Mutating a nanobody against an integron gene cassette protein

The surface this nanobody covers is built around a short strand near the target's N-terminus and the loops beside it, where hydrophobic side chains mix with polar groups. The target is a bacterial integron gene cassette protein.

Target sequence: MDQTATIITAVSTPEYKKIVIETLQGLRYTADLACFESVYCFPKNFAEWQKVSIDSDSLALIWSSRFEVHGDQVIALSMKKEALSFQNQSASCS

Starting nanobody: QVQLQESGGGLVQAGGSLRLSCAASGRTSSIRAVAWFRQTPGKEREFVAAITAPEGIILYADSVKGRLTISRGNAKNTVSLQMNVLKPDDTAVYYCAAIELGNKDGFQYWGQGTQVTVSS

Backbone model:
Amino acid sequence: MDQTATIITAVSTPEYKKIVIETLQGLRYTADLACFESVYCFPKNFAEWQKVSIDSDSLALIWSSRFEVHGDQVIALSMKKEALSFQNQSASCS
Amino acid sequence: QVQLQESGGGLVQAGGSLRLSCAASGRTSSIRAVAWFRQTPGKEREFVAAITAPEGIILYADSVKGRLTISRGNAKNTVSLQMNVLKPDDTAVYYCAAIELGNKDGFQYWGQGTQVTVSS
Repeated sequence: MDQTATIITAVSTPEYKKIVIETLQGLRYTADLACFESVYCFPKNFAEWQKVSIDSDSLALIWSSRFEVHGDQVIALSMKKEALSFQNQSASCS
Repeated sequence: QVQLQESGGGLVQAGGSLRLSCAASGRTSSIRAVAWFRQTPGKEREFVAAITAPEGIILYADSVKGRLTISRGNAKNTVSLQMNVLKPDDTAVYYCAAIELGNKDGFQYWGQGTQVTVSS
């Protein structure tokens, strides 16, 4: 019984069916979620793909009430893992 | 908006202890997690420890397990980092950071940092 939870702090959608998440420990995972394409409620295009949100517990990616992907699933499907860089954060400037 | 202020840094001999505090103000009910990061000059900030709200899930970097303890502070809207058995390698500026509920854009709130210096 695994009690470890993946806390998602950021999500981005570099292209249709692909996702990048960041986690509380400052790790970044890139995953291809095309394996879920056969799910009836899978987002039908890139515009709908970009509408992803993070649930209030920060444990899952949500596209709709009928299509959600847990952070643990994203990690399990990830193609790339890397540490985040937070260099030079001295002021909030664009 | 959330504001974060670190305190408790200073100079300590190796083997000593320090207690850092991160005080949050503003829209604190929206905070999902508070994390500590540290940075040495010329290096990237590295994760140290985090605690989630409300359930209190705690995470530590492997390099600090057993020596550092993150907890909710006694004062309202504070998070503490108890640092024991300090080593010269723990010398860094320590930053607290926070994420809000439903945030998808990474850590957006950072404190100004507090210096911890561990002499041999």

Residues are numbered sequentially along each chain, not by an antibody scheme. All structures and binding outcomes here are computed, not measured. Each variant mutates the current lead, initially the starting nanobody, and is compared with it.

1. Suppose T52Y and G106Y are introduced. What happens to binding? It probably weakens. In the lead, CDR2's Thr52 rests against target Ile7, and CDR3's Gly106 pairs backbone to backbone with target Thr9. The variant has no reliable pose; either bulky ring could be crowding the interface.

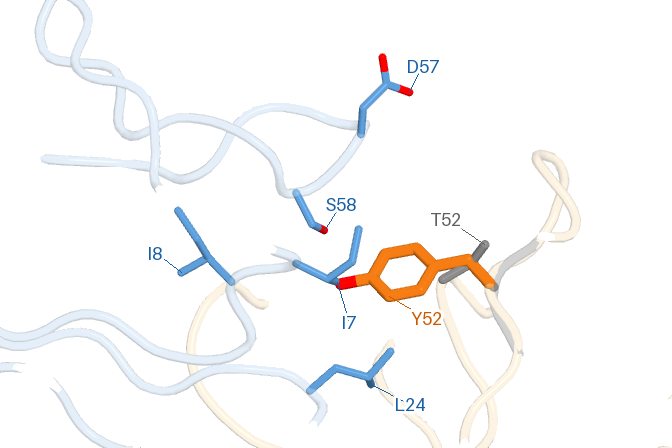
T52Y near target Ile7 and Asp57, overlaid on the earlier pose, with the old side chain gray, the new one orange and target residues blue. Throughout, dashed lines are the polar contacts of just the one model drawn; the text goes by what most predictions agree on, which may be fewer bonds.

2. Should N103W be avoided? Yes, predicted binding drops. CDR3's Asn103 hydrogen-bonds to the backbone of target Thr9. The model cannot place the variant convincingly, perhaps because a large indole replaces a small amide poorly.

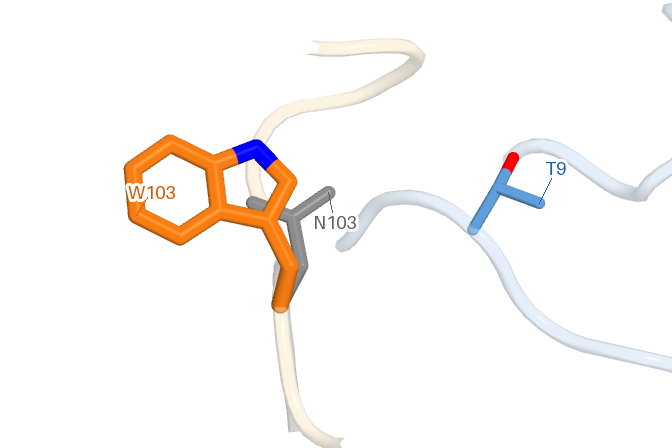
N103W beside target Thr9.

3. How do I99N, G102F and K104E, all in CDR3, alter the interaction? It is predicted to diminish. Ile99 lies against target Thr9, Gly102 grazes target Ile54 and Asp55, and Lys104 hydrogen-bonds to the backbone of target Val11 and Val52. No dependable pose emerges. Reversing the lysine's charge is one suspect among three.

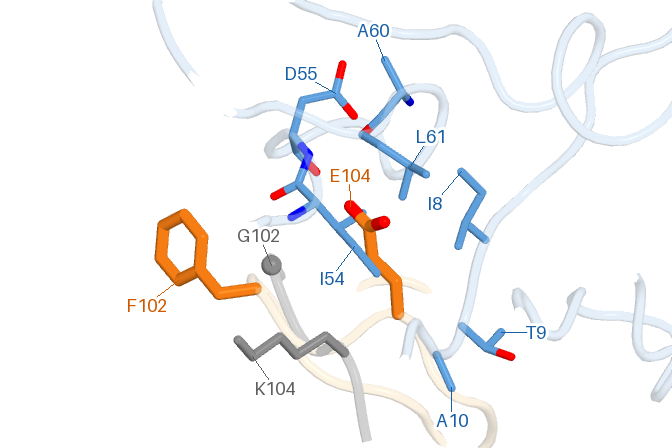
K104E and G102F near target Thr9, Ile54 and Asp55, overlaid on the earlier pose.

4. True or false: G106S makes a weaker binder? True, by prediction, and its placement becomes uncertain. Even serine seems too much where the binder's backbone meets target Thr9, suggesting a need for glycine's tiny size or conformational freedom.

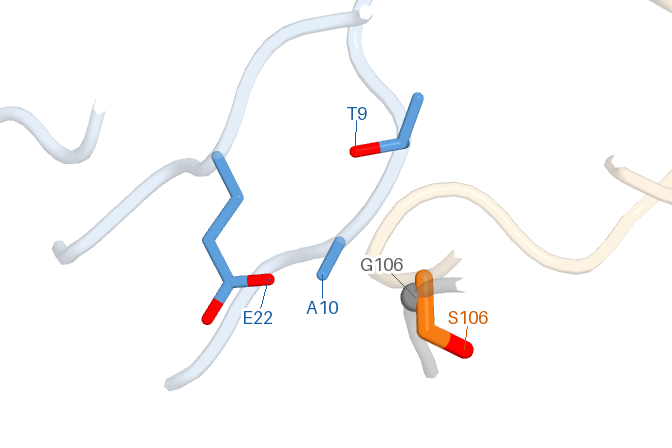
G106S near target Thr9 and Ala10, overlaid on the earlier pose.

5. How does P54G compare with the current lead? It probably outperforms it, and becomes the new lead. CDR2's Pro54 has no lasting contact, whereas Gly54 forms backbone hydrogen bonds with target Ser56 and Asp57. Glycine's flexibility and free backbone NH may allow this fit. The pose shifts: binder Arg32 leaves target Asp57 to bond with the backbone of Ile8 and Thr9 and lie against Ile54, while binder Ala33 loses target Leu24.

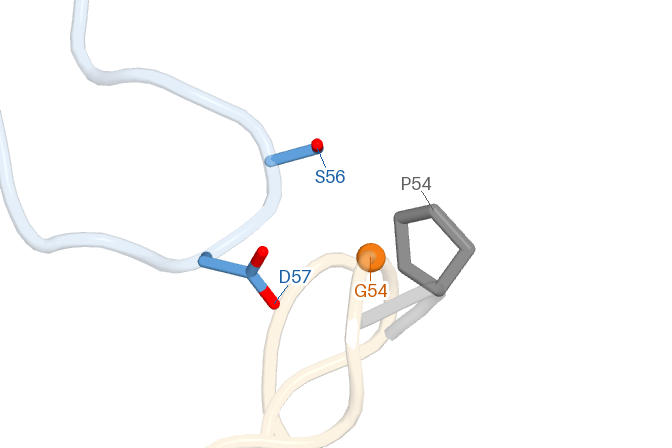
P54G beside target Ser56 and Asp57, with the old binder overlaid on the new pose.

6. What is the likely effect of E55S with K104R? Likely no real change, so the lead stays. CDR2's Ser55 keeps glutamate's backbone hydrogen bond to target Asp57 and adds another bond to it. Arg104 preserves lysine's bonds to target Val11, Gln50 and Val52 and also meets Ile54, suggesting that either long, positive side chain fits.

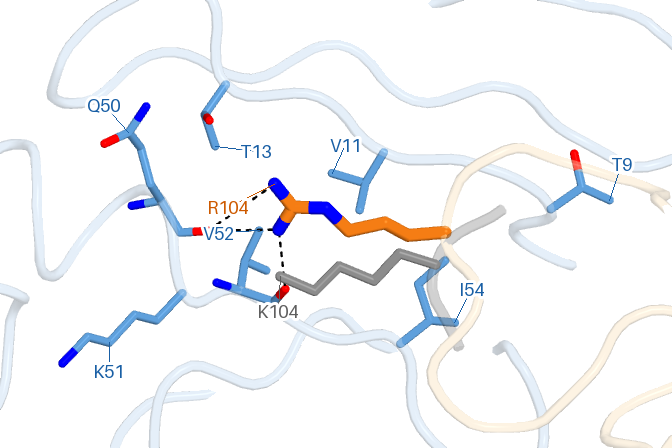
K104R among target Val11, Gln50, Val52 and Ile54.

7. Suppose I57F, L59V and K104M are introduced. What happens? Binding is predicted to weaken greatly, with no trustworthy pose. In CDR2, Ile57 sits against target Ile7, Asp57 and Leu59, and the binder's own Leu59 against target Thr4 and Leu24. Methionine cannot donate lysine's side-chain hydrogen bonds, though reshaping CDR2 could matter as much.

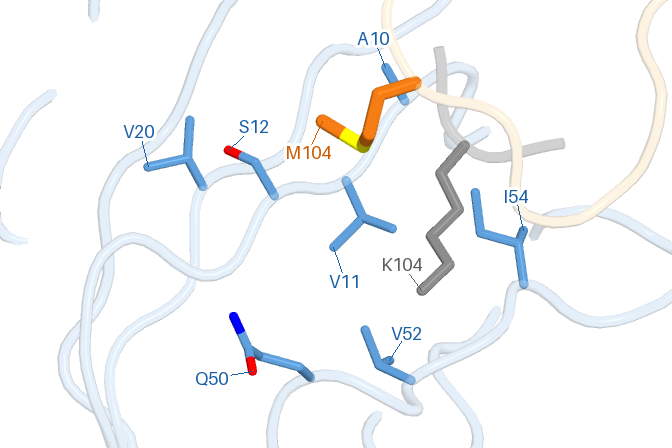
K104M near target Val11, Gln50 and Val52, overlaid on the earlier pose.

8. Should T52I, L101D and G106F together be avoided? Yes, predicted binding falls steeply, and the pose is unresolved. Isoleucine removes the hydroxyl of Thr52, which now hydrogen-bonds to target Asp57. Aspartate puts charge where CDR3's Leu101 rests on target Ser56, and phenylalanine adds bulk beside target Thr9. Any of these could contribute.

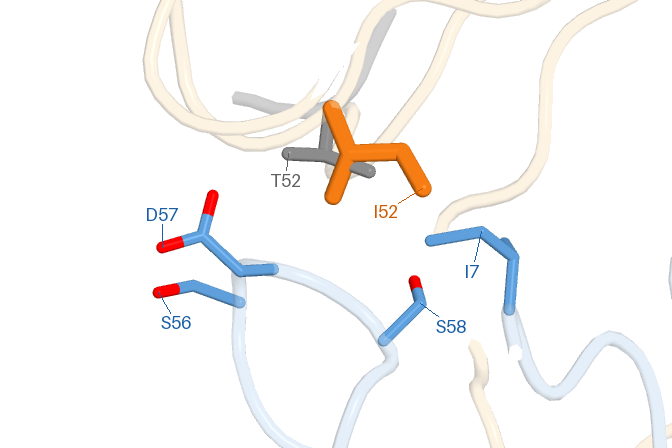
T52I near target Ser56, Asp57 and Ser58, overlaid on the earlier pose.

9. How do L59R and F107K alter the interaction? It is diminished in the model. Arg59 gives up target Leu24 but bonds to the backbone of Gln3. CDR3's Phe107 covers target Thr9 and Leu24, while lysine finds no stable partner. The pose moves, costing binder Arg32 its bonds to target Ile8 and Thr9. Charges may suit this hydrophobic patch poorly.

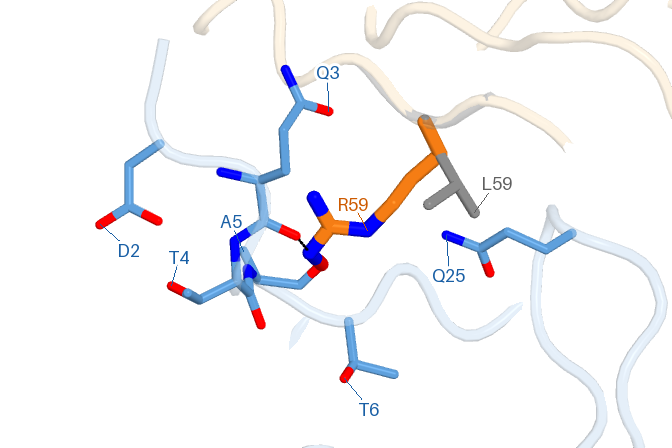
L59R near target Gln3 and Thr4, with the old binder overlaid on the new pose.

10. True or false: L101N weakens binding? True, as modelled. Asparagine only brushes target Ser56, which leucine packs against. Binder Arg32 also loses its bond to target Thr9, and binder Thr52 its hold on Asp57, so leucine may help seat the neighboring loops.

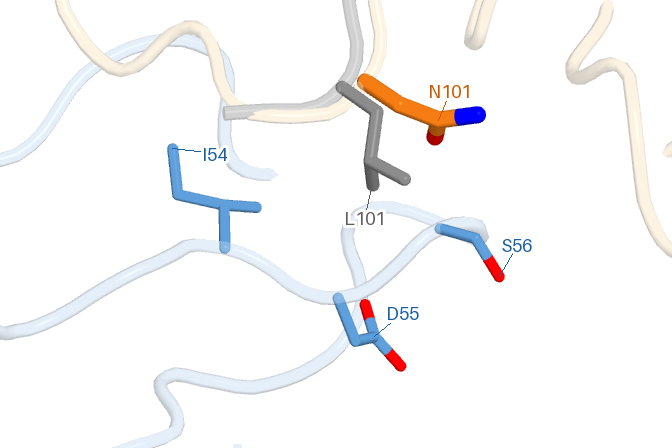
L101N near target Ile54, Asp55 and Ser56.

11. How does the variant with G56K, D105F and F107I compare with the current lead? It probably matches it, and is not kept. CDR2's Lys56 swaps glycine's backbone bond to target Asp57 for a salt bridge. Ile107 keeps target Leu24 and trades Thr9 for Phe86, while Phe105, like aspartate, hardly meets the target. The shifted pose adds framework contacts but costs binder Arg32 its strand bonds, so gains and losses may cancel.

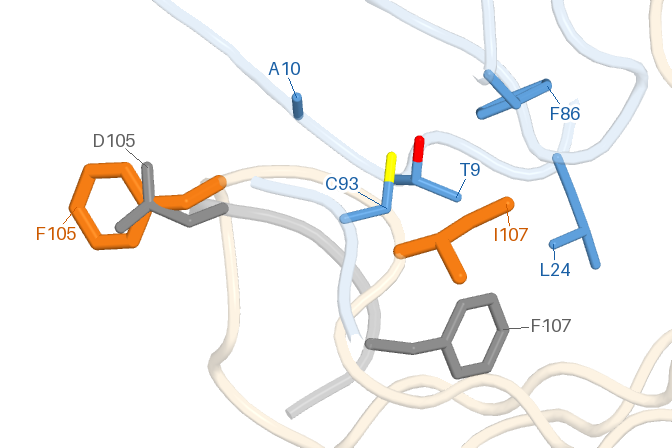
F107I and D105F near target Thr9, Ala10, Leu24 and Phe86.

12. What is the likely effect of G106V? Likely a large loss in binding, with no credible pose. A branched side chain plausibly blocks the close backbone pairing with target Thr9.

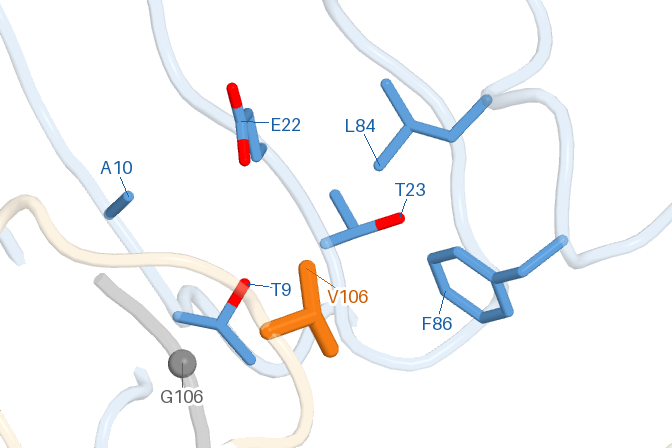
G106V near target Thr9 and Ala10.

13. Suppose A35M, D105K and G106Y are introduced. What happens? Binding probably weakens sharply, and the model settles on no pose. Binder Ala35 only skims target Leu24, as Asp105 does Thr9 and Ala10. Losing Gly106 could be enough, though the other mutations are not tested separately.

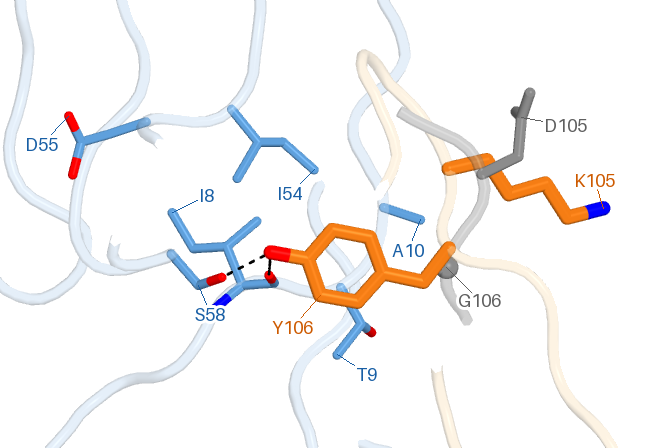
G106Y and D105K near target Ile8, Thr9 and Ala10.

14. Should E55R with L59A be avoided? No, the pair boosts predicted binding and becomes the lead. Arg55 keeps the backbone bond to target Asp57, packs against it and adds a salt bridge. Ala59 gives up leucine's packing on target Thr4 and Leu24. Facing an aspartate with a positive rather than a negative charge is an appealing explanation, but neither mutation is isolated.

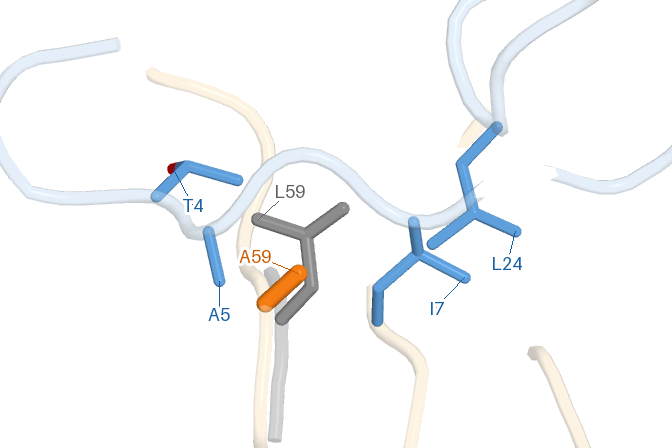
L59A near target Thr4, Ile7 and Leu24.

15. How do T52R, L101E and D105Y alter the interaction? It is predicted to diminish greatly, leaving no reliable pose. Arginine may be too long for Thr52's place against target Asp57, and glutamate may disrupt Leu101's packing on target Ser56. Asp105 has little contact to lose.

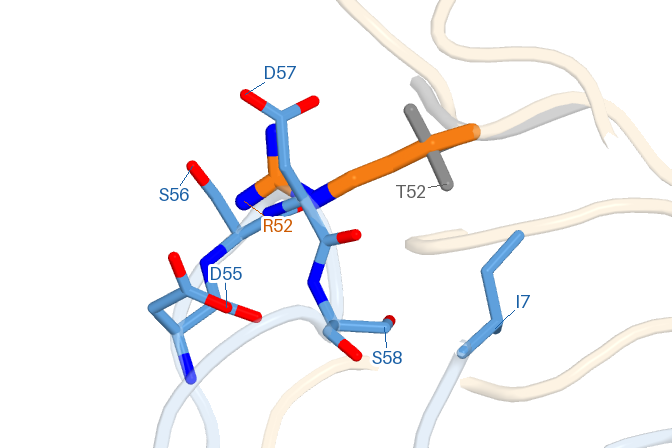
T52R near target Asp55, Ser56 and Asp57, overlaid on the earlier pose.

16. True or false: A33L, E100D and D105R together make a weaker binder? False, the variant is predicted to bind far better and takes the lead. CDR1's Ala33 only grazes target Ser58, whereas Leu33 makes hydrophobic contact with target Ile7. Position 100 still lacks a steady partner, position 105 remains marginal, and binder Ile57 loses target Leu59. The new packing may help, but the contacts do not fully explain so large a gain.

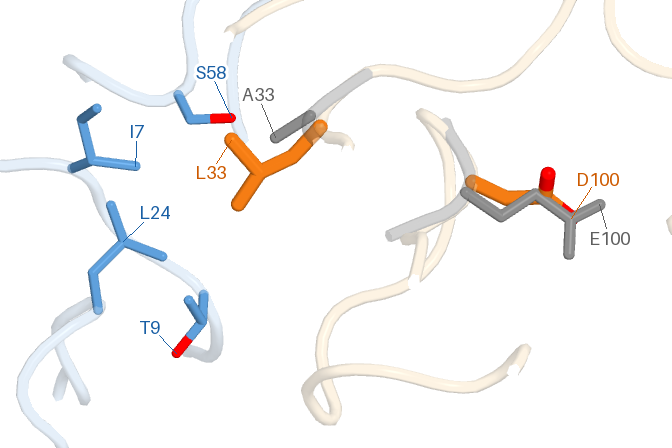
A33L and E100D near target Ile7, Thr9 and Ser58.

17. How does the variant with S29D, L101I and G102E compare with the current lead? It probably ties, so the lead stands. Ile101 rests on target Ser56 as leucine does, and binder positions 29 and 102 make no lasting contact before or after. Framework Lys65 loses a salt bridge with target Asp2, apparently at little cost.

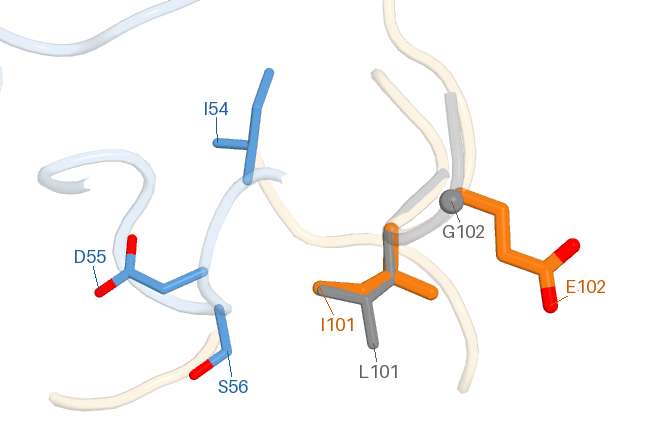
L101I and G102E near target Ile54, Asp55 and Ser56.

18. What is the likely effect of G106Y alone? Likely a large loss. Tyr106 only brushes target Thr9 and Ala10, and glycine's backbone hydrogen bond is gone. The ring seems to hold the two backbones apart.

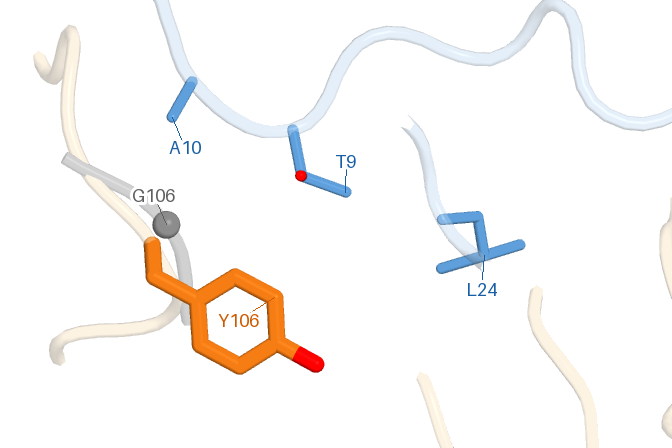
G106Y near target Thr9, Ala10 and Leu24.

19. Suppose A53H, I99H and K104Y are introduced. What happens? Binding probably becomes much weaker, with no convincing pose. Rings replace CDR2's Ala53, at the fringe of target Ser56 and Asp57; Ile99, against target Thr9; and Lys104, which reaches the backbone of target Gln50 and Val52. Crowding or lost hydrogen bonds could be responsible.

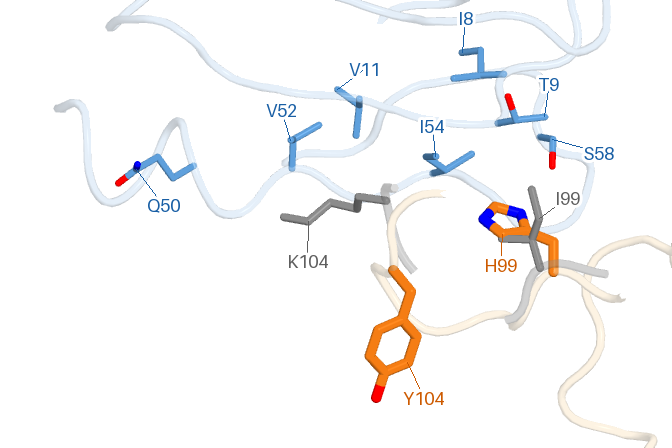
K104Y and I99H near target Thr9, Val11, Gln50 and Val52, overlaid on the earlier pose.

The best design is variant 16, carrying A33L, P54G, E55R, L59A, E100D and D105R. It is predicted to bind far better than the starting nanobody, with a confidently modelled interface.

Final nanobody: QVQLQESGGGLVQAGGSLRLSCAASGRTSSIRLVAWFRQTPGKEREFVAAITAGRGIIAYADSVKGRLTISRGNAKNTVSLQMNVLKPDDTAVYYCAAIDLGNKRGFQYWGQGTQVTVSS

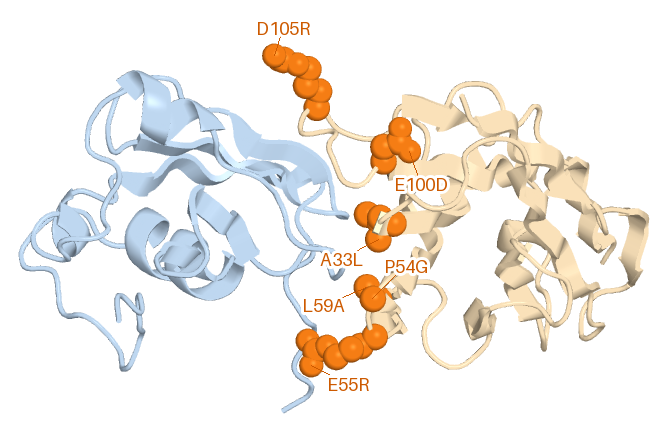
The whole final complex, with the target pale blue, the binder pale orange and side chains that differ from the start as orange spheres.

What does this target want from a binder? The predictions favor hydrogen bonds to its backbone from Ile8 to Val11, supplied by binder Arg32, Gly106 and a long, positive residue at 104 that also reaches target Gln50 and Val52. At target Ser56 and Asp57, they favor Gly54 and leucine or isoleucine at 101. Thr52 and Arg55 also engage Asp57, while Leu33, Ile99 and Phe107 provide hydrophobic cover for target Ile7, Thr9 and Leu24, though those five are only ever changed alongside other positions.

The predictions argue most clearly against any side chain at binder position 106, and also against proline at 54, asparagine at 101 and, in the starting design, tryptophan at 103. More tentatively, they disfavor enlarging Thr52, removing the positive charge at 104 or placing a charge at 107.